User: The target is L-2,4-diaminobutyric acid acetyltransferase from Nocardia farcinica: MSLQTLSTPTAEPVEEPRPVEAPWQVSDRIGTALLRAPQLGDAAEIWRIAKDSRVLDTNSSYAYLLWCRDFPGTTVVAEVDGRAVGFVIGYLRPESPDTVFVWQVAVSPTERGRGTGTALIQKLLDRVAPHGVTALETTISPDNPASIAMFAAVARRRGAQLTKQPLFDAGVFPDEHAPEDLYRIAPIAQEIR

The starting design is a 92-residue minibinder: DFFAYLAGLNPEEALEFMEEAVERLEEILDEMEEALEEGDDELFNELYGEFEEVDQHFAFVLFLNEPTPEINALFAQANEAWARFEELRARR

Predicted starting complex, target first:
Amino acid sequence: MSLQTLSTPTAEPVEEPRPVEAPWQVSDRIGTALLRAPQLGDAAEIWRIAKDSRVLDTNSSYAYLLWCRDFPGTTVVAEVDGRAVGFVIGYLRPESPDTVFVWQVAVSPTERGRGTGTALIQKLLDRVAPHGVTALETTISPDNPASIAMFAAVARRRGAQLTKQPLFDAGVFPDEHAPEDLYRIAPIAQEIR
Amino acid sequence: DFFAYLAGLNPEEALEFMEEAVERLEEILDEMEEALEEGDDELFNELYGEFEEVDQHFAFVLFLNEPTPEINALFAQANEAWARFEELRARR
């Protein structure tokens, strides 16, 4: 392991901790699952969840390590008993940073049916709201109604519109791949007073 | 696959499903409030998950169907149920 010097923060923290906003900062739980920021140790479990999903493209394990390290602000992990049971990974679109793109969201079979997938997306939206994010984008294959249902629920709960349009036809992929439609949730209101 | 079943509903069946879903959402909320008052965290968490699942089924069917006055009324009821759900969650 290279000796990567972790910067110890020498800047003093804000003396007064900010009041925790009630619903999304005080309780990070959904059922028994804890929603939290990623750690490097999560990458292996995230990789396995994606692999076992059968519907997601499994990225290299290296990609999940990079997301856990470099994109913690757009990565959320659901944990039960110290183990990752679900995740969402994404990024702020570089050319439209008011938009978060959800790359993948998945929940292990043992956690399904508990609302963990929608809670992961909701937590992601809460985490990126201070950065001025007002829209979510993702791609969904037409054969994935469970994902459509998940994002439809998120849009409704946020009072936002869900729209769909073609994005990647099957023919633009160099390998065999289903088309991917663009789903967009907007405008996502920030909670104000 | 249950979502494939839901996607296959005709308009009358979709309306009926959405009516039953809203009724179930309201039943779950009553049970969640009782569990919260009794301090039954395990039951509260189980009901929490069930509410989320029924709400997702409702949202899916809603997205797939043309709005009608009946569907719009159910949409409004589901939004009230969601607001109450968030209130119960915040009391936790």

How does it sit on the target?

Expert: All structures and binding effects here are computed predictions, not measurements. The binder lies mainly along its helix 3. At one end, N45 and Y48 rest on target G31 and I30. In the middle, E52 hydrogen-bonds to target T118 and pairs with target R157, while D55 forms salt bridges with target R156 and R157. Further along, A59, F60 and F63 cover a largely nonpolar target patch that includes I148, A152 and L162. F3 joins from helix 1, and F75, N79 and W82 of helix 4 meet the same target arginines.

User: Is G49D expected to increase the binder's affinity for the target?

Expert: No, little change is expected. G49, in helix 3, only grazes target G113 and R114. The aspartate forms a salt bridge with that arginine and a hydrogen bond to target T32. The cost of stripping water from a charged group may cancel these gains. The start remains the running best.

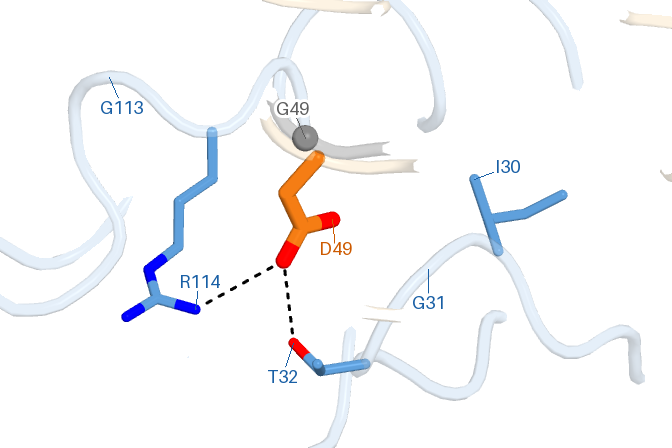
G49D, with the old residue in gray, the new side chain in orange, and target residues including T32, G113 and R114 in blue. Here and below, any dashes link polar atoms that lie close in one sampled model; some don't hold up in repeat predictions, and the text doesn't count them.

User: How does F3I change binding?

Expert: It probably erodes predicted binding, so F3 stays. The ring in helix 1 spans target P145, A146 and A149, whereas isoleucine misses A149. A broad ring may cover these small side chains better.

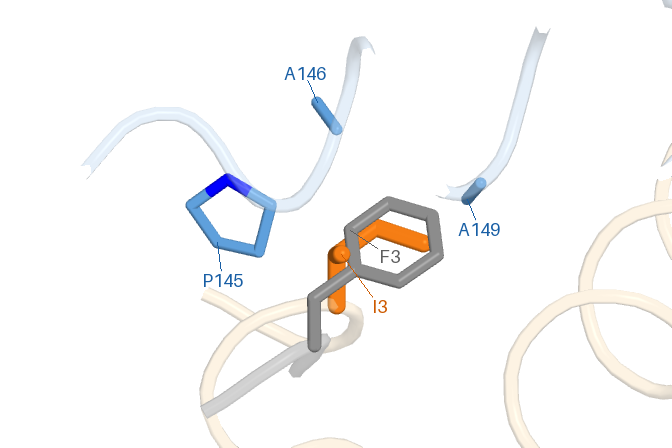
F3I beside target P145, A146 and A149.

User: True or false: the mutant with E53S and W82K binds less tightly than the running best.

Expert: True, it is predicted to bind far less tightly, and neither mutation is kept. E53 in helix 3 has no steady target contact, while W82 in helix 4 lies against target R157. The mutant cannot be placed reliably, so its contacts are unknown. A lysine near the target's arginines could be repelled, but the two mutations' effects cannot be separated.

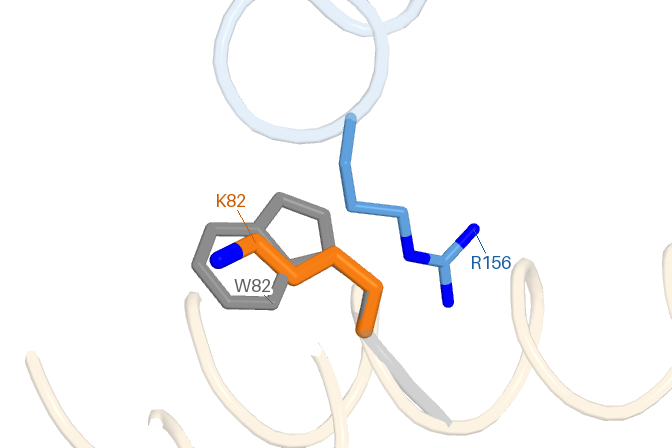
W82K near target R156, with the old binder laid onto the new pose.

User: Should D55E together with L62D raise affinity?

Expert: No, the prediction is about the same, and the pair is set aside. In helix 3, E55 keeps the salt bridges to target R156 and R157. Position 62 trades a glancing contact with target R156 for a salt bridge with target R193, without evident net benefit.

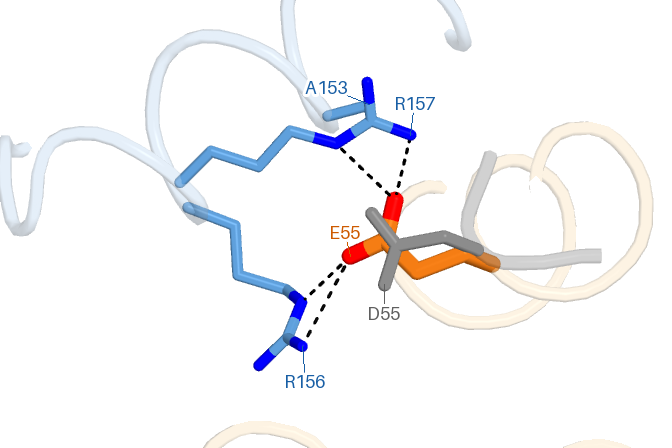
D55E with target A153, R156 and R157.

User: What does Y48I do to binding?

Expert: It leaves predicted binding about as it is. Either side chain rests on target I30 from helix 3, suggesting that the ring is dispensable. Binder R89 gains a hydrogen bond to the backbone of target R29, but the start is still the running best.

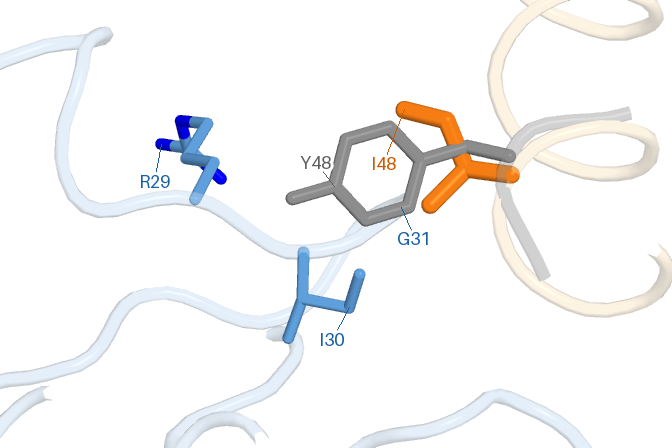
Y48I beside target R29, I30 and G31.

User: True or false: W82Y weakens binding.

Expert: False, it is predicted to bind far more tightly and becomes the running best. Tyrosine keeps tryptophan's packing against target R157 and adds a hydrogen bond to target Q122. Binder Q56 also settles against target A149 and M150. The likely advantage is a smaller ring that still suits the arginine while bringing a hydroxyl within reach of the glutamine.

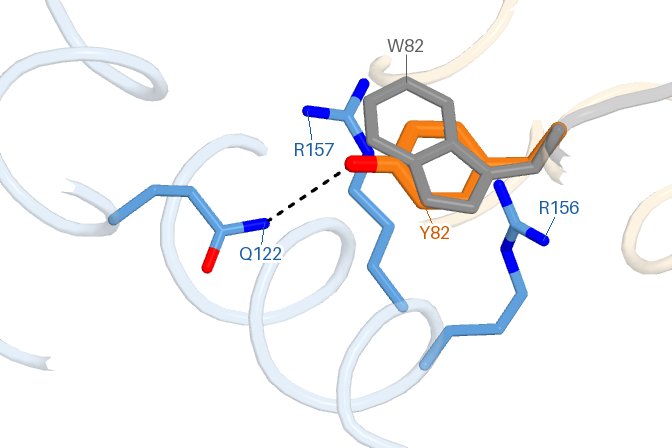
W82Y with target Q122, R156 and R157.

User: Is adding A7E and Y48I expected to increase affinity?

Expert: Yes, an increase is expected, and both are carried forward. A7 in helix 1 has no steady contact, and E7 only brushes target P145. I48 keeps the contact with target I30, while binder R89 now reaches that residue and the backbone of target R29. Y48I alone is neutral on the starting design and A7E is not seen alone, so the source of the gain is unclear.

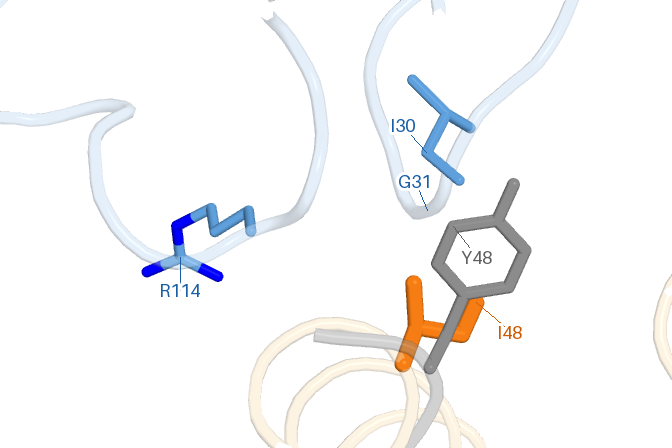
Y48I with target I30, G31 and R114.

User: Briefly, how does F58D affect binding?

Expert: It probably weakens modelled binding, so F58 is retained. This helix 3 ring lies against target R156, which the aspartate hardly reaches. An acid near an arginine might seem attractive, but here it gives up packing without forming a salt bridge.

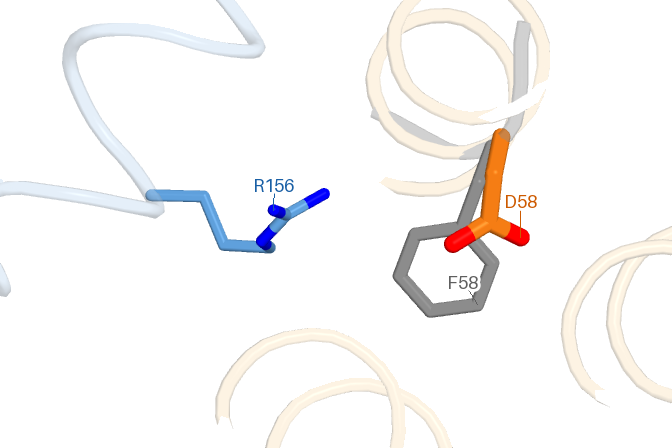
F58D beside target R156.

User: True or false: the F63V mutant binds less tightly than the running best.

Expert: True, a large loss is predicted, and F63 stays. From helix 3, phenylalanine reaches target I148, L162 and Y183. Valine loses these and touches target A152 instead. It is probably too short for this hydrophobic patch, and its branching near the backbone is also less suited to a helix.

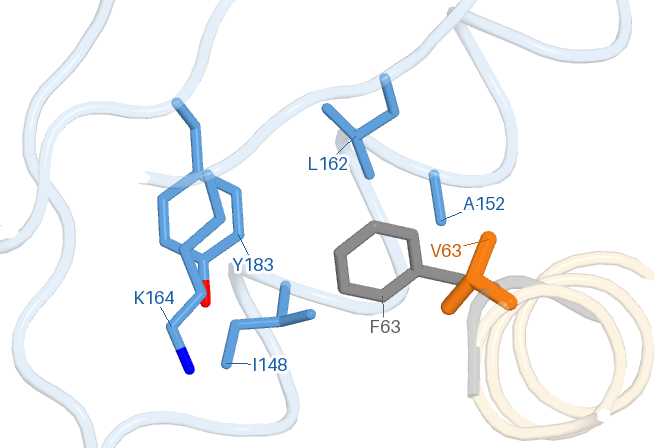
F63V among target I148, A152, L162 and Y183.

User: Would G49S be expected to improve affinity?

Expert: No, a large decrease is expected, so G49 stays. Glycine skims target G113, R114 and G115, while serine presses on R114. Despite new contacts elsewhere, binder Y82 loses its hydrogen bond to target Q122, and binder Q56 leaves target A149 and M150. A side chain here may shift the binder, a cost that aspartate perhaps offsets with its own salt bridge.

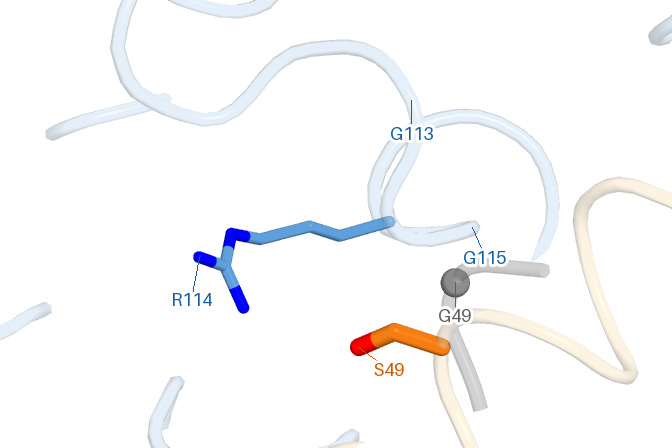
G49S against target G113, R114 and G115.

User: How does D55E on its own change binding?

Expert: It erodes predicted binding and is dropped. Glutamate keeps the salt bridges with target R156 and R157 and packs against both. However, binder E52 loses its hydrogen bond to target T118, which bonds to binder Q56 instead. The extra length may disturb this polar network. The neutral result alongside L62D comes from a different background, so it does not prove that L62D compensates.

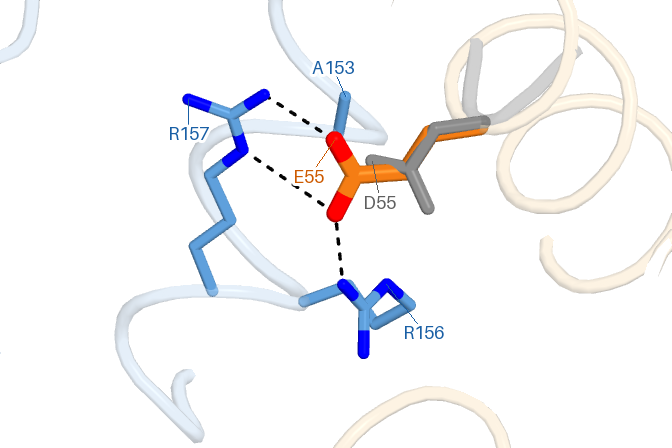
D55E beside target A153, R156 and R157.

User: True or false: E52Y loosens the binder's hold.

Expert: True, computed binding is far weaker, and the running best stands. Tyrosine lies against target I30, G115 and R157, but lacks glutamate's hydrogen bond to target T118 and salt bridge with target R157. Extra bulk in the middle of helix 3 seems a poor substitute for those polar links.

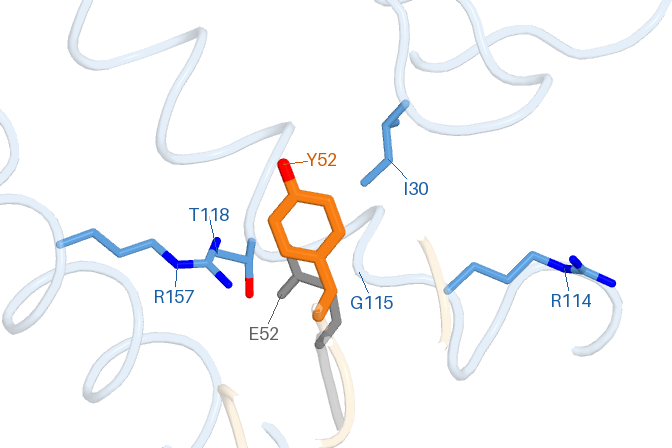
E52Y with target I30, G115, T118 and R157.

User: Is E52D expected to increase affinity?

Expert: Yes, an increase is expected, and this mutant becomes the running best. Aspartate preserves the contact with target G115, the hydrogen bond to target T118 and the salt bridge with target R157, and it also packs against T118. The shorter acid probably fits more snugly and has less flexibility to lose on binding.

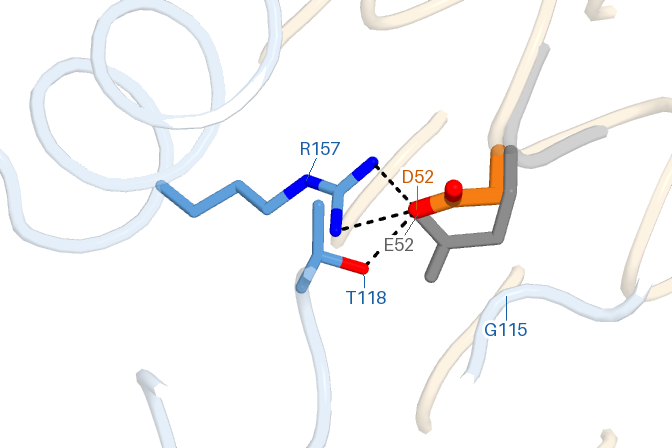
E52D with target G115, T118 and R157.

User: In short, what is the effect of I48A?

Expert: Predicted binding stays about level, and I48 is retained. Alanine loses touch with target I30, which suggests that this packing contributes little. The hydrogen bond from binder Y82 to target Q122 also disappears, so that bond alone may not explain the benefit of W82Y.

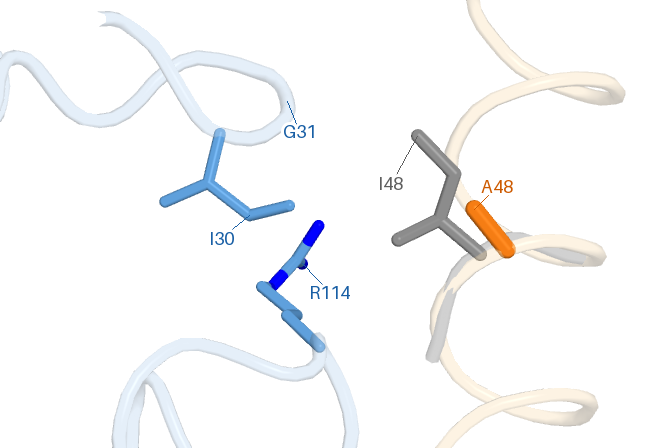
I48A near target I30, G31 and R114.

User: True or false: the F63L mutant binds less tightly than the running best.

Expert: False, predicted binding is roughly equal, and F63 remains. Leucine loses target I148 and Y183 but, unlike valine, still reaches target L162. The position appears to need nonpolar reach more than an aromatic ring.

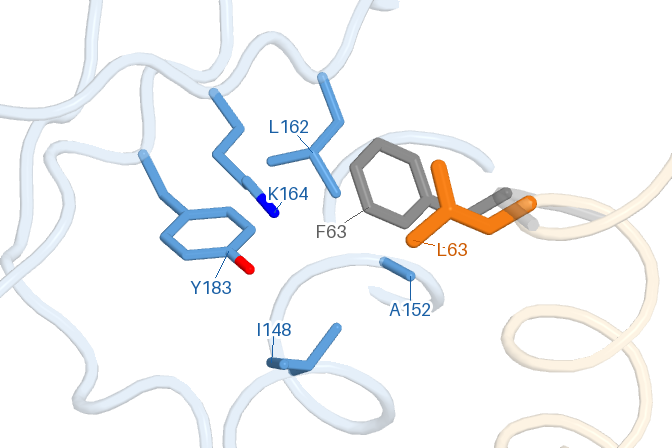
F63L among target I148, A152, L162 and Y183.

User: Should D52T combined with F58W increase affinity?

Expert: No, a large decrease is expected, and neither is kept. Threonine still touches target G115 but loses the links to target T118 and R157. W58 rests on target R156 as phenylalanine does, and binder D55 loses its salt bridge with target R157. Removing the acid is a plausible cause, consistent with E52Y, though the bulkier tryptophan may contribute.

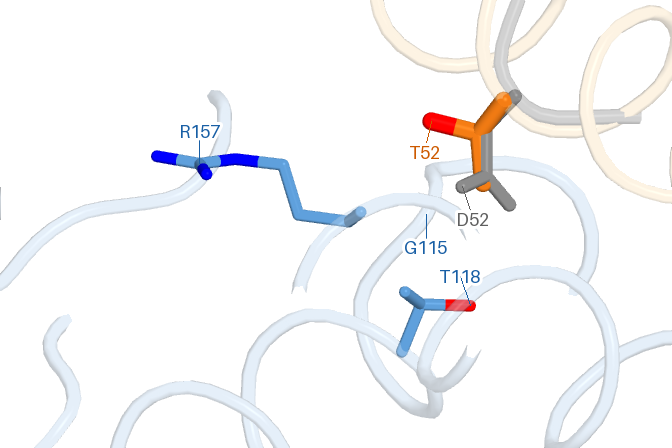
D52T with target G115, T118 and R157.

User: How does N45D alter binding?

Expert: It leaves modelled binding much as it is and is not adopted. Both side chains sit on target G31 from the early part of helix 3, and the added charge finds no salt-bridge partner on the target.

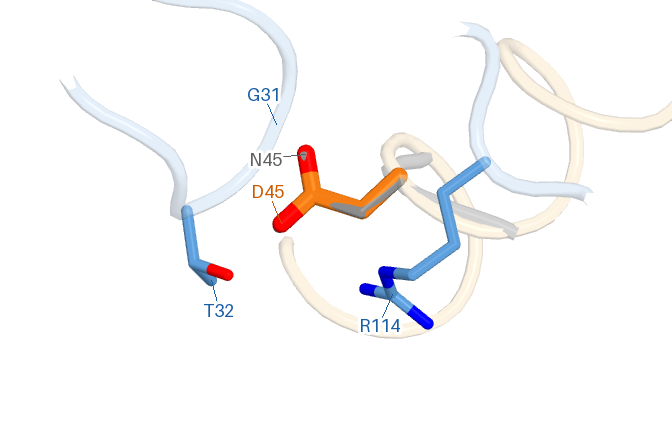
N45D near target G31, T32 and R114.

User: True or false: I48H makes binding weaker.

Expert: False, binding is predicted to be about equal, so I48 stays. Histidine rests on target I30 just as isoleucine does. Binder R89 loses its hydrogen bond to the backbone of target R29 at no apparent cost, again suggesting a tolerant edge of the interface.

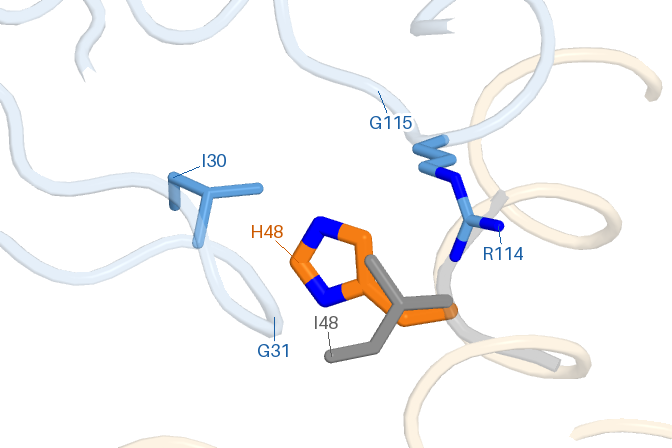
I48H with target I30, G31, R114 and G115.

User: Which design is best overall?

Expert: The one carrying A7E, Y48I, E52D and W82Y, which is predicted to bind far more tightly than the start: DFFAYLEGLNPEEALEFMEEAVERLEEILDEMEEALEEGDDELFNELIGEFDEVDQHFAFVLFLNEPTPEINALFAQANEAYARFEELRARR

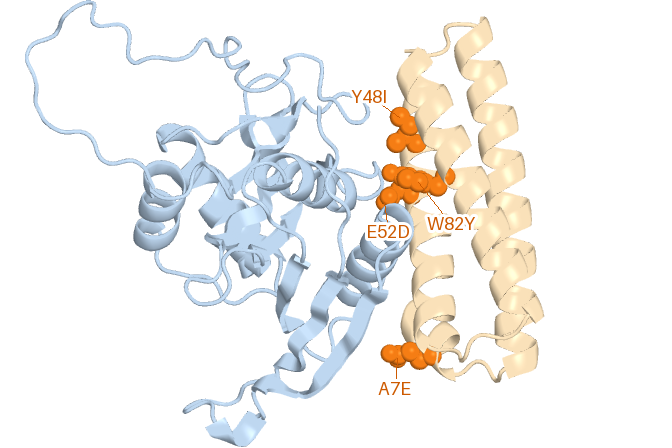
The whole final complex, with the target in pale blue, the binder in pale orange and the side chains that differ from the start as orange spheres.

User: What does this target want from a binder?

Expert: The predictions favor short acids flanked by aromatic rings around target R156 and R157. On the binder, that means aspartate at 52, where it also engages target T118, aspartate at 55, tyrosine at 82 and probably phenylalanine at 58. On the nonpolar patch, they favor phenylalanine or leucine at binder position 63, long enough to reach target L162, and probably phenylalanine at 3. Binder positions 45 and 48 tolerate the substitutions tried.

The predictions argue against losing the acid at binder position 52, lengthening the one at 55 on its own, shortening 63 to valine or putting serine in place of G49. An added salt bridge at the margins does not by itself promise tighter predicted binding, so preserving the central polar network and the hydrophobic reach comes first.